A cysteine, set in a helix among aromatic and other oily side chains, marks the binding site on this MADF domain-containing protein from Ecdysozoa. The sequence shown may be just one domain of it.

The target: MEEMQQHNMSWIEVQFLKKAVDILCQCRQTLMCTYVFAYYLKKNNQSLIFEENQKDLETATETLSEYLERDITSENLADIKQKVQDKYRYCEKRRKALLDHVHEGYEKDWWEYTIN

The starting design, a helical minibinder of 86 residues: QDLRDLLRELRRAARDVRRDESPENVKELFRAFFEVQIRVADVAPDSDDFEELQRRSLDFVSRILRDRDDRRDFEDFLDAFFEFLQ

Computed backbone of the complex, before any changes:
């Protein structure tokens, strides 16, 4: 974000970057919460599904982060904007899906824990 | 849902586990804790404060579940959350 402003891009042209950074941060914070959630979680069919959802979100956030590290020029702005917007929308969708699955598991009593 | 309400639920769940470490009470502790953490993630200030809070939260949960109960550590954890909210 700061680097883009130093290249004299207009506020309107960089709004998608601000949104993307906000989503990336929110997704990373959600992933941190999931590591606490999963620390003592017993393995079962639902915990395996959770792990896949977690991995999907991790991969999506890594891809979004990589897109945000790219140099933006007048020639590639439209392409990078589309990639960034598609990816942060996917991140939002996968974050919601992960959280919905965890909440459903609490409602239906899927989660079991190891007590040492 | 208001973070204050979620913290009250977490405090109750922790007390329930300390009185009876049943599977049902442990599940409720993890549920209440997850709700607090997600709410903090939704309204969190900067990422550094969030990371410190997560590290302390993991330490706290680990101590409760390993039957190394320390009521003072749990109360200190809740105090940090209330200070964070101010």
């Amino acid at each position: 974000m700061e680097e883009m402003q130093q290249h004299n891009m207009s506020w309107i042209e960089v709004q998608f970057l601000k949104k993307a950074v906000d989503i990336l941060c929110q997704c990373r914070q959600t992933l941190m919460c999931t590591y606490v959630f999963a620390y003592y979680l017993k393995k079962n069919n639902q915990s395996l599904i959770f792990e896949e959802n977690q991995k999907d979100l991790e991969t999506a956030t890594e891809t979004l982060s990589e897109y945000l590290e790219r140099d933006i020029t007048s020639e590639n702005l439209a392409d990078i904007k589309q990639k960034v917007q598609d990816k942060y929308r996917y991140c939002e969708k996968r974050r919601k899906a992960l959280l919905d699955h965890v909440h459903e598991g609490y409602e239906k009593d899927w989660w079991e824990y190891t007590i040492n | 849902q208001d973070l204050r309400d979620l913290l009250r639920e977490l405090r109750r769940a922790a007390r329930d586990v300390r009185r009876d470490e049943s599977p049902e009470n442990v599940k409720e502790l993890f549920r209440a804790f997850f709700e607090v953490q997600i709410r903090v993630a939704d309204v969190a200030p900067d990422s550094d404060d969030f990371e410190e809070l997560q590290r302390r939260s993991l330490d706290f949960v680990s101590r409760i579940l390993r039957d190394r109960d320390d009521r003072r550590d749990f109360e200190d954890f809740l105090d940090a959350f209330f200070e964070f909210l101010q």

Every structure and outcome here is a computed prediction, and none comes from an assay.

At the start, the binder's helix 2 makes most of the contacts. Its F34 lies against the target's cysteine, C33, along with F37, L99 and V102, while its K27 and D42 form salt bridges with the target's D109 and R95. Each trial alters the template, meaning the best design so far, and is judged against it.

What does L85V, near the end of the binder's helix 4, do? Predicted binding is essentially unchanged. Neither leucine nor the smaller valine holds a steady contact with the target. The binder's K27 picks up packing against the target's E112, to no evident benefit, and the template stays as it is.

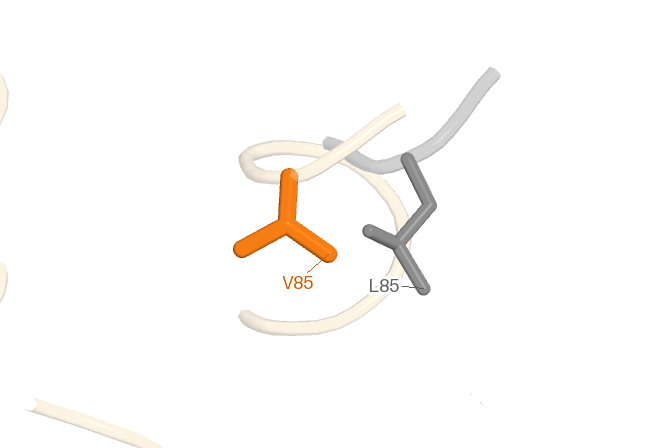
L85V in close-up, with the old side chain gray and the new one orange; target residues, blue in these views, are too distant to be drawn here. Here and below, any dashes link polar atoms that lie close in one sampled model; a bond that most other predictions lack is treated as absent in the text.

How do F30L in helix 2 and F50I in helix 3 fare together? They bring a predicted loss and are dropped. The binder's F30 packed against the target's Y40 and Y113, and its F50 against the target's Q29. The variant cannot be placed reliably on the target. Aliphatic side chains may be poor replacements for broad rings, but either substitution could be responsible.

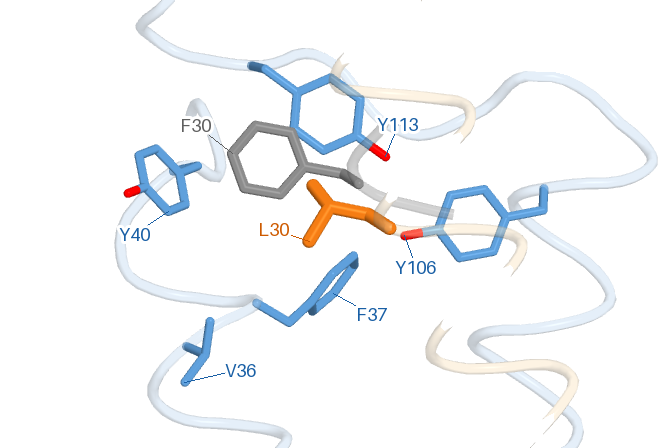
F30L with the target's V36, F37, Y40, Y106 and Y113.

What happens when helix 3 takes Q54A and S62W? The result is a predicted loss, so neither is kept. The binder's Q54 rested on the target's M32, while S62 had no stable contact. With no trustworthy model of the new complex, the shortened side chain and the bulky tryptophan both remain suspects.

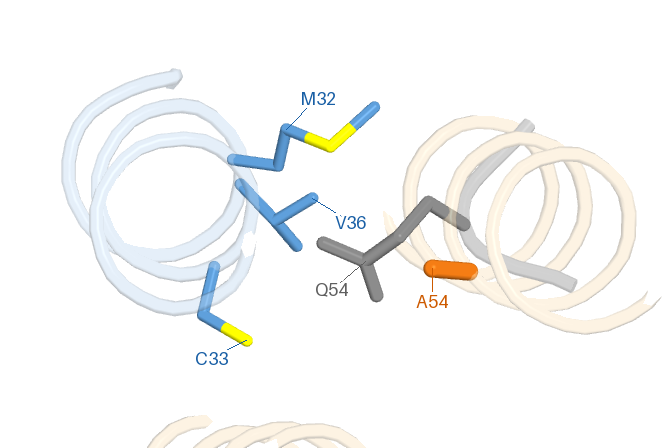
Q54A, laid onto the earlier design's pose, with the target's M32, C33 and V36.

And K27L with E35L, both in helix 2? The predicted loss is large, and the pair is discarded. The binder's K27 had its salt bridge to the target's D109 and packed on Y113, while its E35 hydrogen-bonded to the target's H103. Leucine can form neither polar bond, which plausibly explains why no convincing pose emerges, though the two effects cannot be separated.

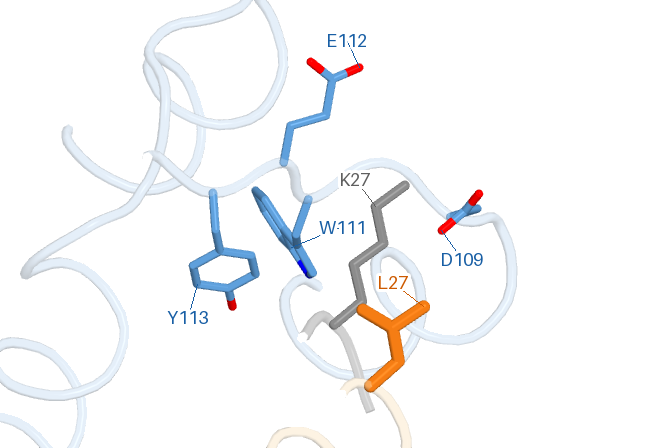
K27L, laid onto the earlier design's pose, with the target's D109, W111, E112 and Y113.

Where do D42E in helix 2 and E51D in helix 3 lead? To a predicted loss, which leaves the template unchanged. The binder's D42 bonded to the target's Q26 and R95, whereas E51 had no lasting partner. Both substitutions preserve charge, yet the binding mode becomes uncertain. Glutamate may overreach at 42, or aspartate, a poorer helix former, may unsettle helix 3.

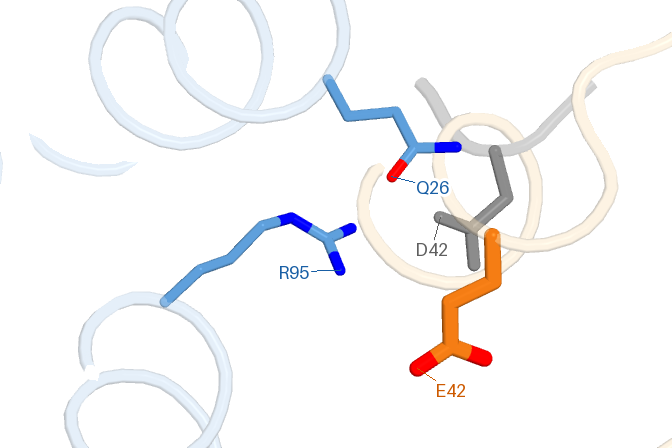
D42E with the target's Q26 and R95.

What comes of P23Q in helix 2 and P45E in the loop after it? A large predicted gain follows, and both substitutions enter the template. Neither proline had a steady target contact. The binder's new Q23 packs on the target's E112 and hydrogen-bonds to the backbone of Y113, while E45 stays clear.

The pose also shifts: the binder's V61 and L65 reach the target's M32 and Y35, and its R31 gains a backbone hydrogen bond to the target's Y106. The binder's I38 and F50 leave the target's C33 and Q29. Glutamine's amide suits an exposed stretch of backbone, but removing either proline could also matter, so the credit belongs to the pair.

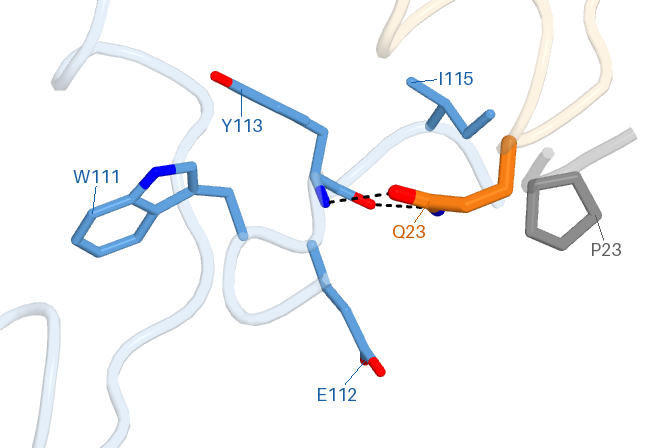
P23Q with the target's W111, E112, Y113 and I115.

How does the design respond to A80I in helix 4? With a predicted gain, so I80 joins the template. Neither side chain steadily touches the target. Elsewhere, the binder's F60 replaces V61 against the target's V36. At the target's Y39, the binder's L65 gains packing, and its R72 takes over backbone hydrogen bonding from D67 and R68. The larger isoleucine may act indirectly by adjusting how the binder's helices fit together.

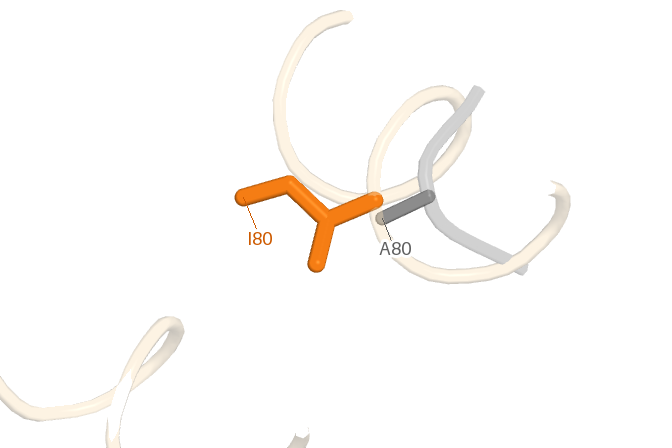
A80I, with no target residue near enough to draw.

What about F33L in helix 2? It gives a predicted loss and is set aside. The binder's phenylalanine packed against the target's V36, which leucine only grazes, and the binder's A41 and I64 lose the target's Q29 and Y39. Leucine is hydrophobic too, but apparently too small to fill this space.

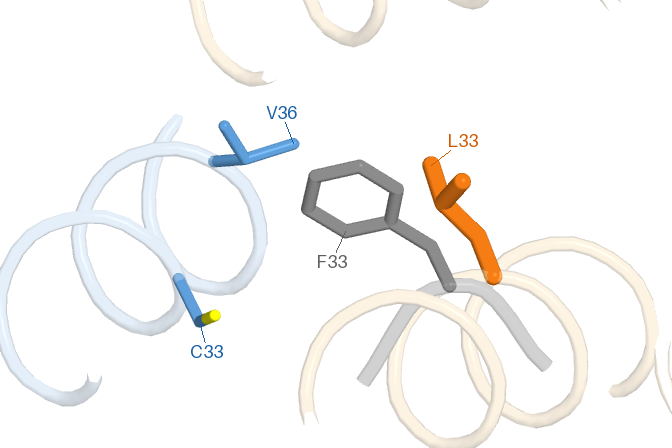
F33L with the target's C33 and V36.

What does F30K do in the same helix? It causes a large predicted loss and is rejected. In this template, the binder's F30 lies against the target's V36 and Y113. The lysine variant has no dependable pose, probably because a flexible, charged chain is ill suited to that greasy surface.

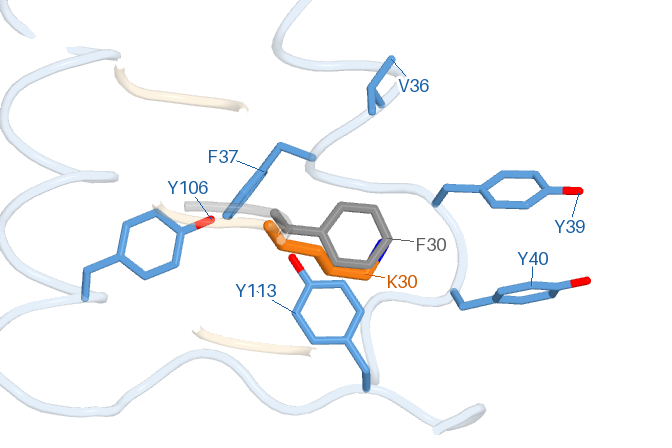
F30K with the target's V36, F37, Y39, Y40, Y106 and Y113.

How much does D70E, in the loop before helix 4, matter? The prediction is about level, and the template keeps aspartate. The binder's D70 merely brushed the target's Y39, and glutamate makes no steady contact. So marginal a touch seems dispensable.

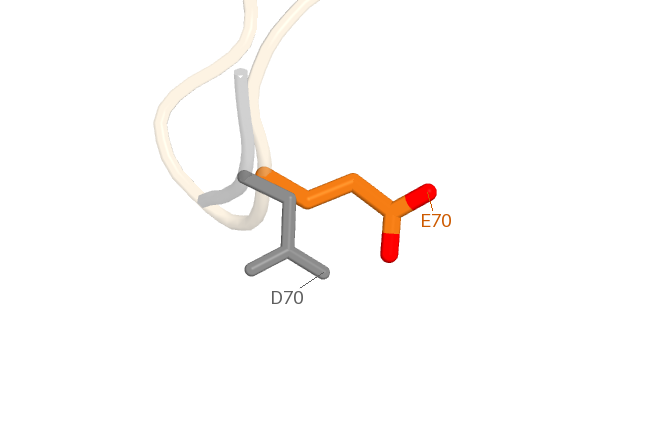
D70E, with no target residue close enough to appear.

How does F30M fare in helix 2? The predicted loss is large, so phenylalanine stays. The binder's methionine keeps the target's Y113, trades V36 for F37 and makes a backbone hydrogen bond to Y106. The pose shifts, and the binder's R31, A41 and L58 lose contacts with the target's Y106, Q26 and M32, although other contacts form. Together with the leucine and lysine trials, this suggests that position 30 needs a flat, rigid ring, beyond simple hydrophobicity.

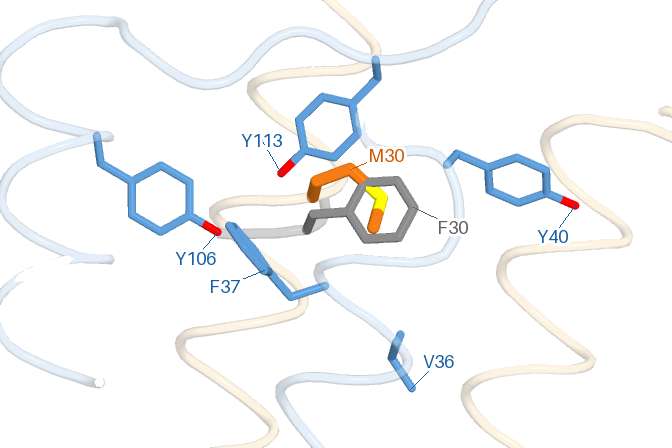
F30M with the target's V36, F37, Y40, Y106 and Y113.

What follows from A44I, in the loop after helix 2, with F77L in helix 4? A large predicted loss rules the pair out. The binder's F77 packed on the target's V36 and Y40, but L77 holds neither, and the binder's F60 also leaves V36. Position 44 has no steady contact before or after. The missing ring is a plausible cause, though A44I may contribute.

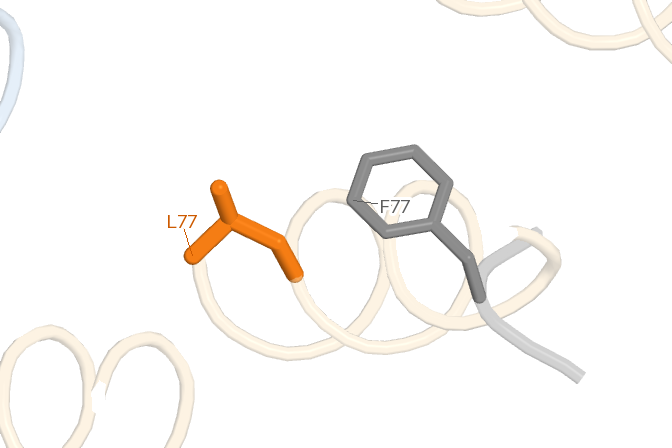
F77L, with the old binder laid onto the new pose and no target residue near enough to draw.

And I64V in helix 3 with F81L in helix 4? These yield a predicted loss and are not retained. The binder's I64 touched the target's Y39, which the shorter valine fails to hold. Position 81 stays off the target, while the binder's R71 and R72 lose contacts with the target's Y40 and Y39. Either trimmed side chain could have loosened this edge of the interface.

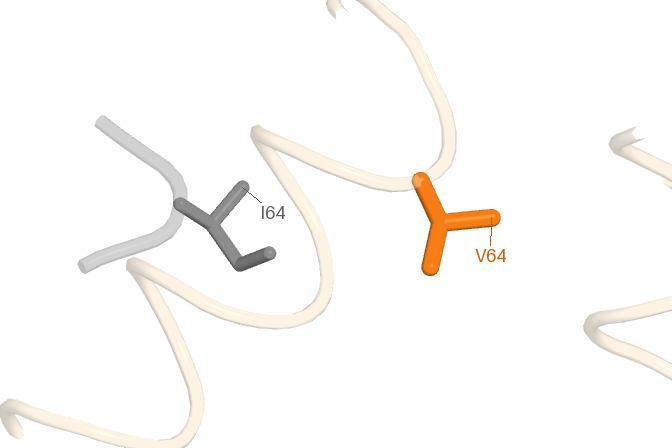
I64V, with the old binder laid onto the new pose and no target residue within drawing range.

What is the effect of F74Q in helix 4? It is a large predicted loss, and the template stands. The binder's F74 packed against the target's Y40 and I115; glutamine only skims I115. The binder's L65 and R71 also slip from the target's Y39 and Y40. A polar amide seems unable to cover this hydrophobic patch as the ring does.

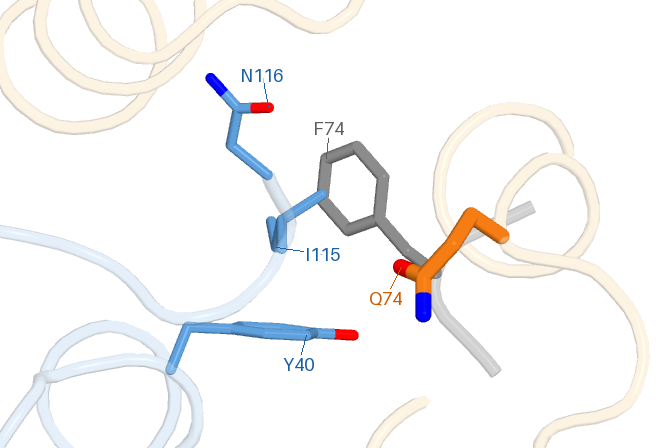
F74Q with the target's Y40, I115 and N116.

What if Q23E in helix 2 accompanies E45P, which restores the loop's proline? The pair is dropped after a large predicted loss. The binder's E23 keeps none of glutamine's contacts with the target's E112 and Y113, while its P45 settles on the target's C25 and Q26 in a shifted pose. Glutamate lacks the amide's hydrogen-bond donor and may be repelled by E112, but the returning proline could matter as well.

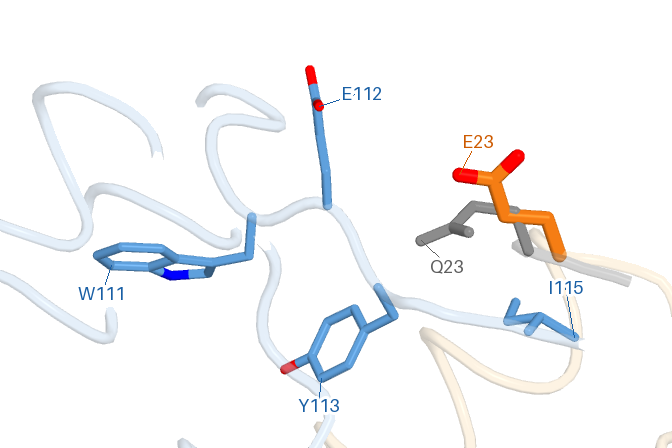
Q23E with the target's W111, E112, Y113 and I115.

How does F50Y in helix 3 compare? It produces a predicted gain and is carried into the template. Neither ring has a steady target contact in this pose. The binder's distant D73 gains a backbone hydrogen bond to the target's Y40, but the contacts do not explain how the added hydroxyl helps.

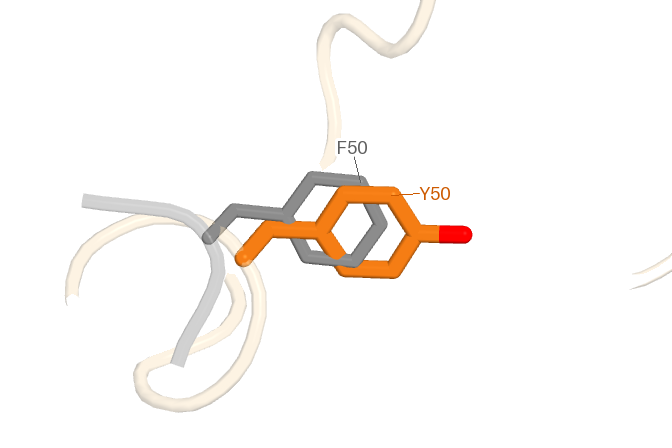
F50Y, with no target residue close enough to show.

What does Q54L do one turn along that helix? A large predicted loss results, and glutamine remains. The binder's Q54 now packs on and hydrogen-bonds to the target's Q29, whereas the leucine variant finds no reliable placement. Leucine cannot make that bond, and alanine also fared poorly in its paired trial, so a polar side chain of this reach seems preferred.

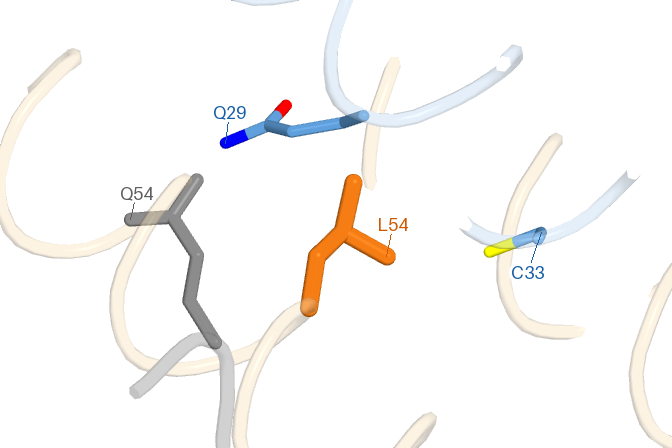
Q54L with the target's Q29 and C33.

How do S57V and V61L, both in helix 3, turn out? They bring a large predicted loss and are left behind. The binder's L61 touches the target's M32 and V36 just as valine did, and position 57 stays without a steady contact. However, the binder's F30 and F34 lose contacts with the target's Y106, and its A41 with the target's Q26. Extra bulk at either position may nudge helix 2 out of place.

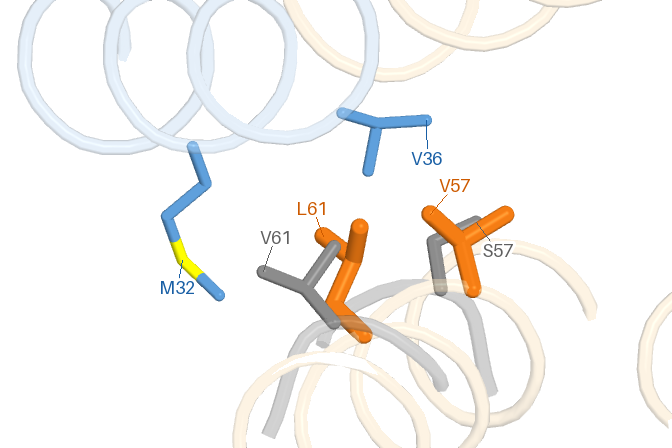
V61L and S57V with the target's M32 and V36.

What about F84L in helix 4? The outcome is a large predicted loss, so F84 is retained. Neither side chain steadily contacts the target, yet the pose shifts. The binder's F33 moves from the target's V36 to C33, and its D42 loses the hydrogen bond to the target's Q26. The ring may support the binder's own fold, and through it the interface.

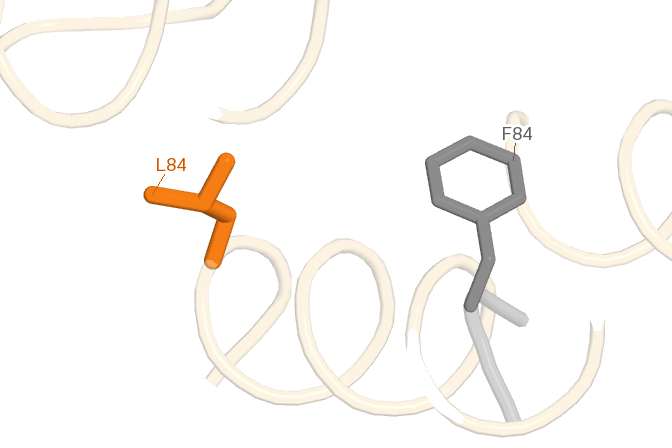
F84L, with the old binder laid onto the new pose and no target residue near enough to appear.

The best design overall carries P23Q, P45E, F50Y and A80I. It shows a large predicted gain over the start, and its interface is modelled with confidence.

Its sequence: QDLRDLLRELRRAARDVRRDESQENVKELFRAFFEVQIRVADVAEDSDDYEELQRRSLDFVSRILRDRDDRRDFEDFLDIFFEFLQ

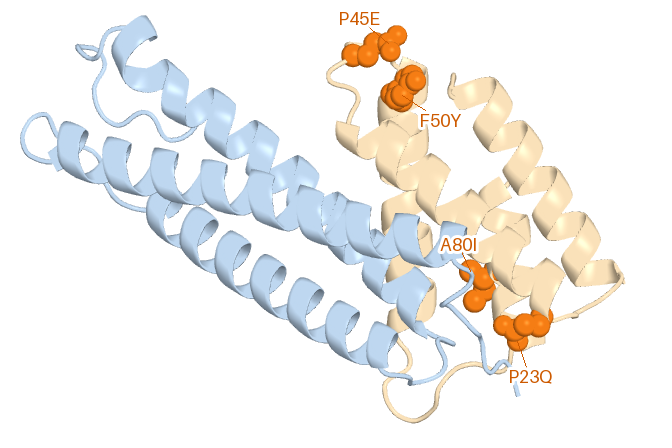
The whole final complex, with the target pale blue, the binder pale orange and the side chains that differ from the start as orange spheres.

The predictions favor a binder that covers this target's hydrophobic surface with aromatic rings. The binder's F30 meets the target's V36, Y40 and Y113, its F33 meets V36, and its F74 meets Y40 and I115. The binder's F77 appears similarly useful, though it was changed only in a pair, and its F34 sits against the target's C33, F37, L99, V102 and Y106 but was never varied. The aliphatic binder residues V61 and I64 cover the target's M32 and Y39.

Around these, the predictions favor matched polar partners, especially the binder's Q54 for the target's Q29. Paired trials also support binder Q23 for the backbone of target Y113, K27 for target D109, E35 for target H103, and D42 for target Q26 and R95. Away from direct contact, they favor Y50, I80 and F84 in the binder. They argue against replacing the interface rings with smaller, flexible or polar side chains, putting leucine where a polar bond is made, and assuming that a residue off the interface is free to change.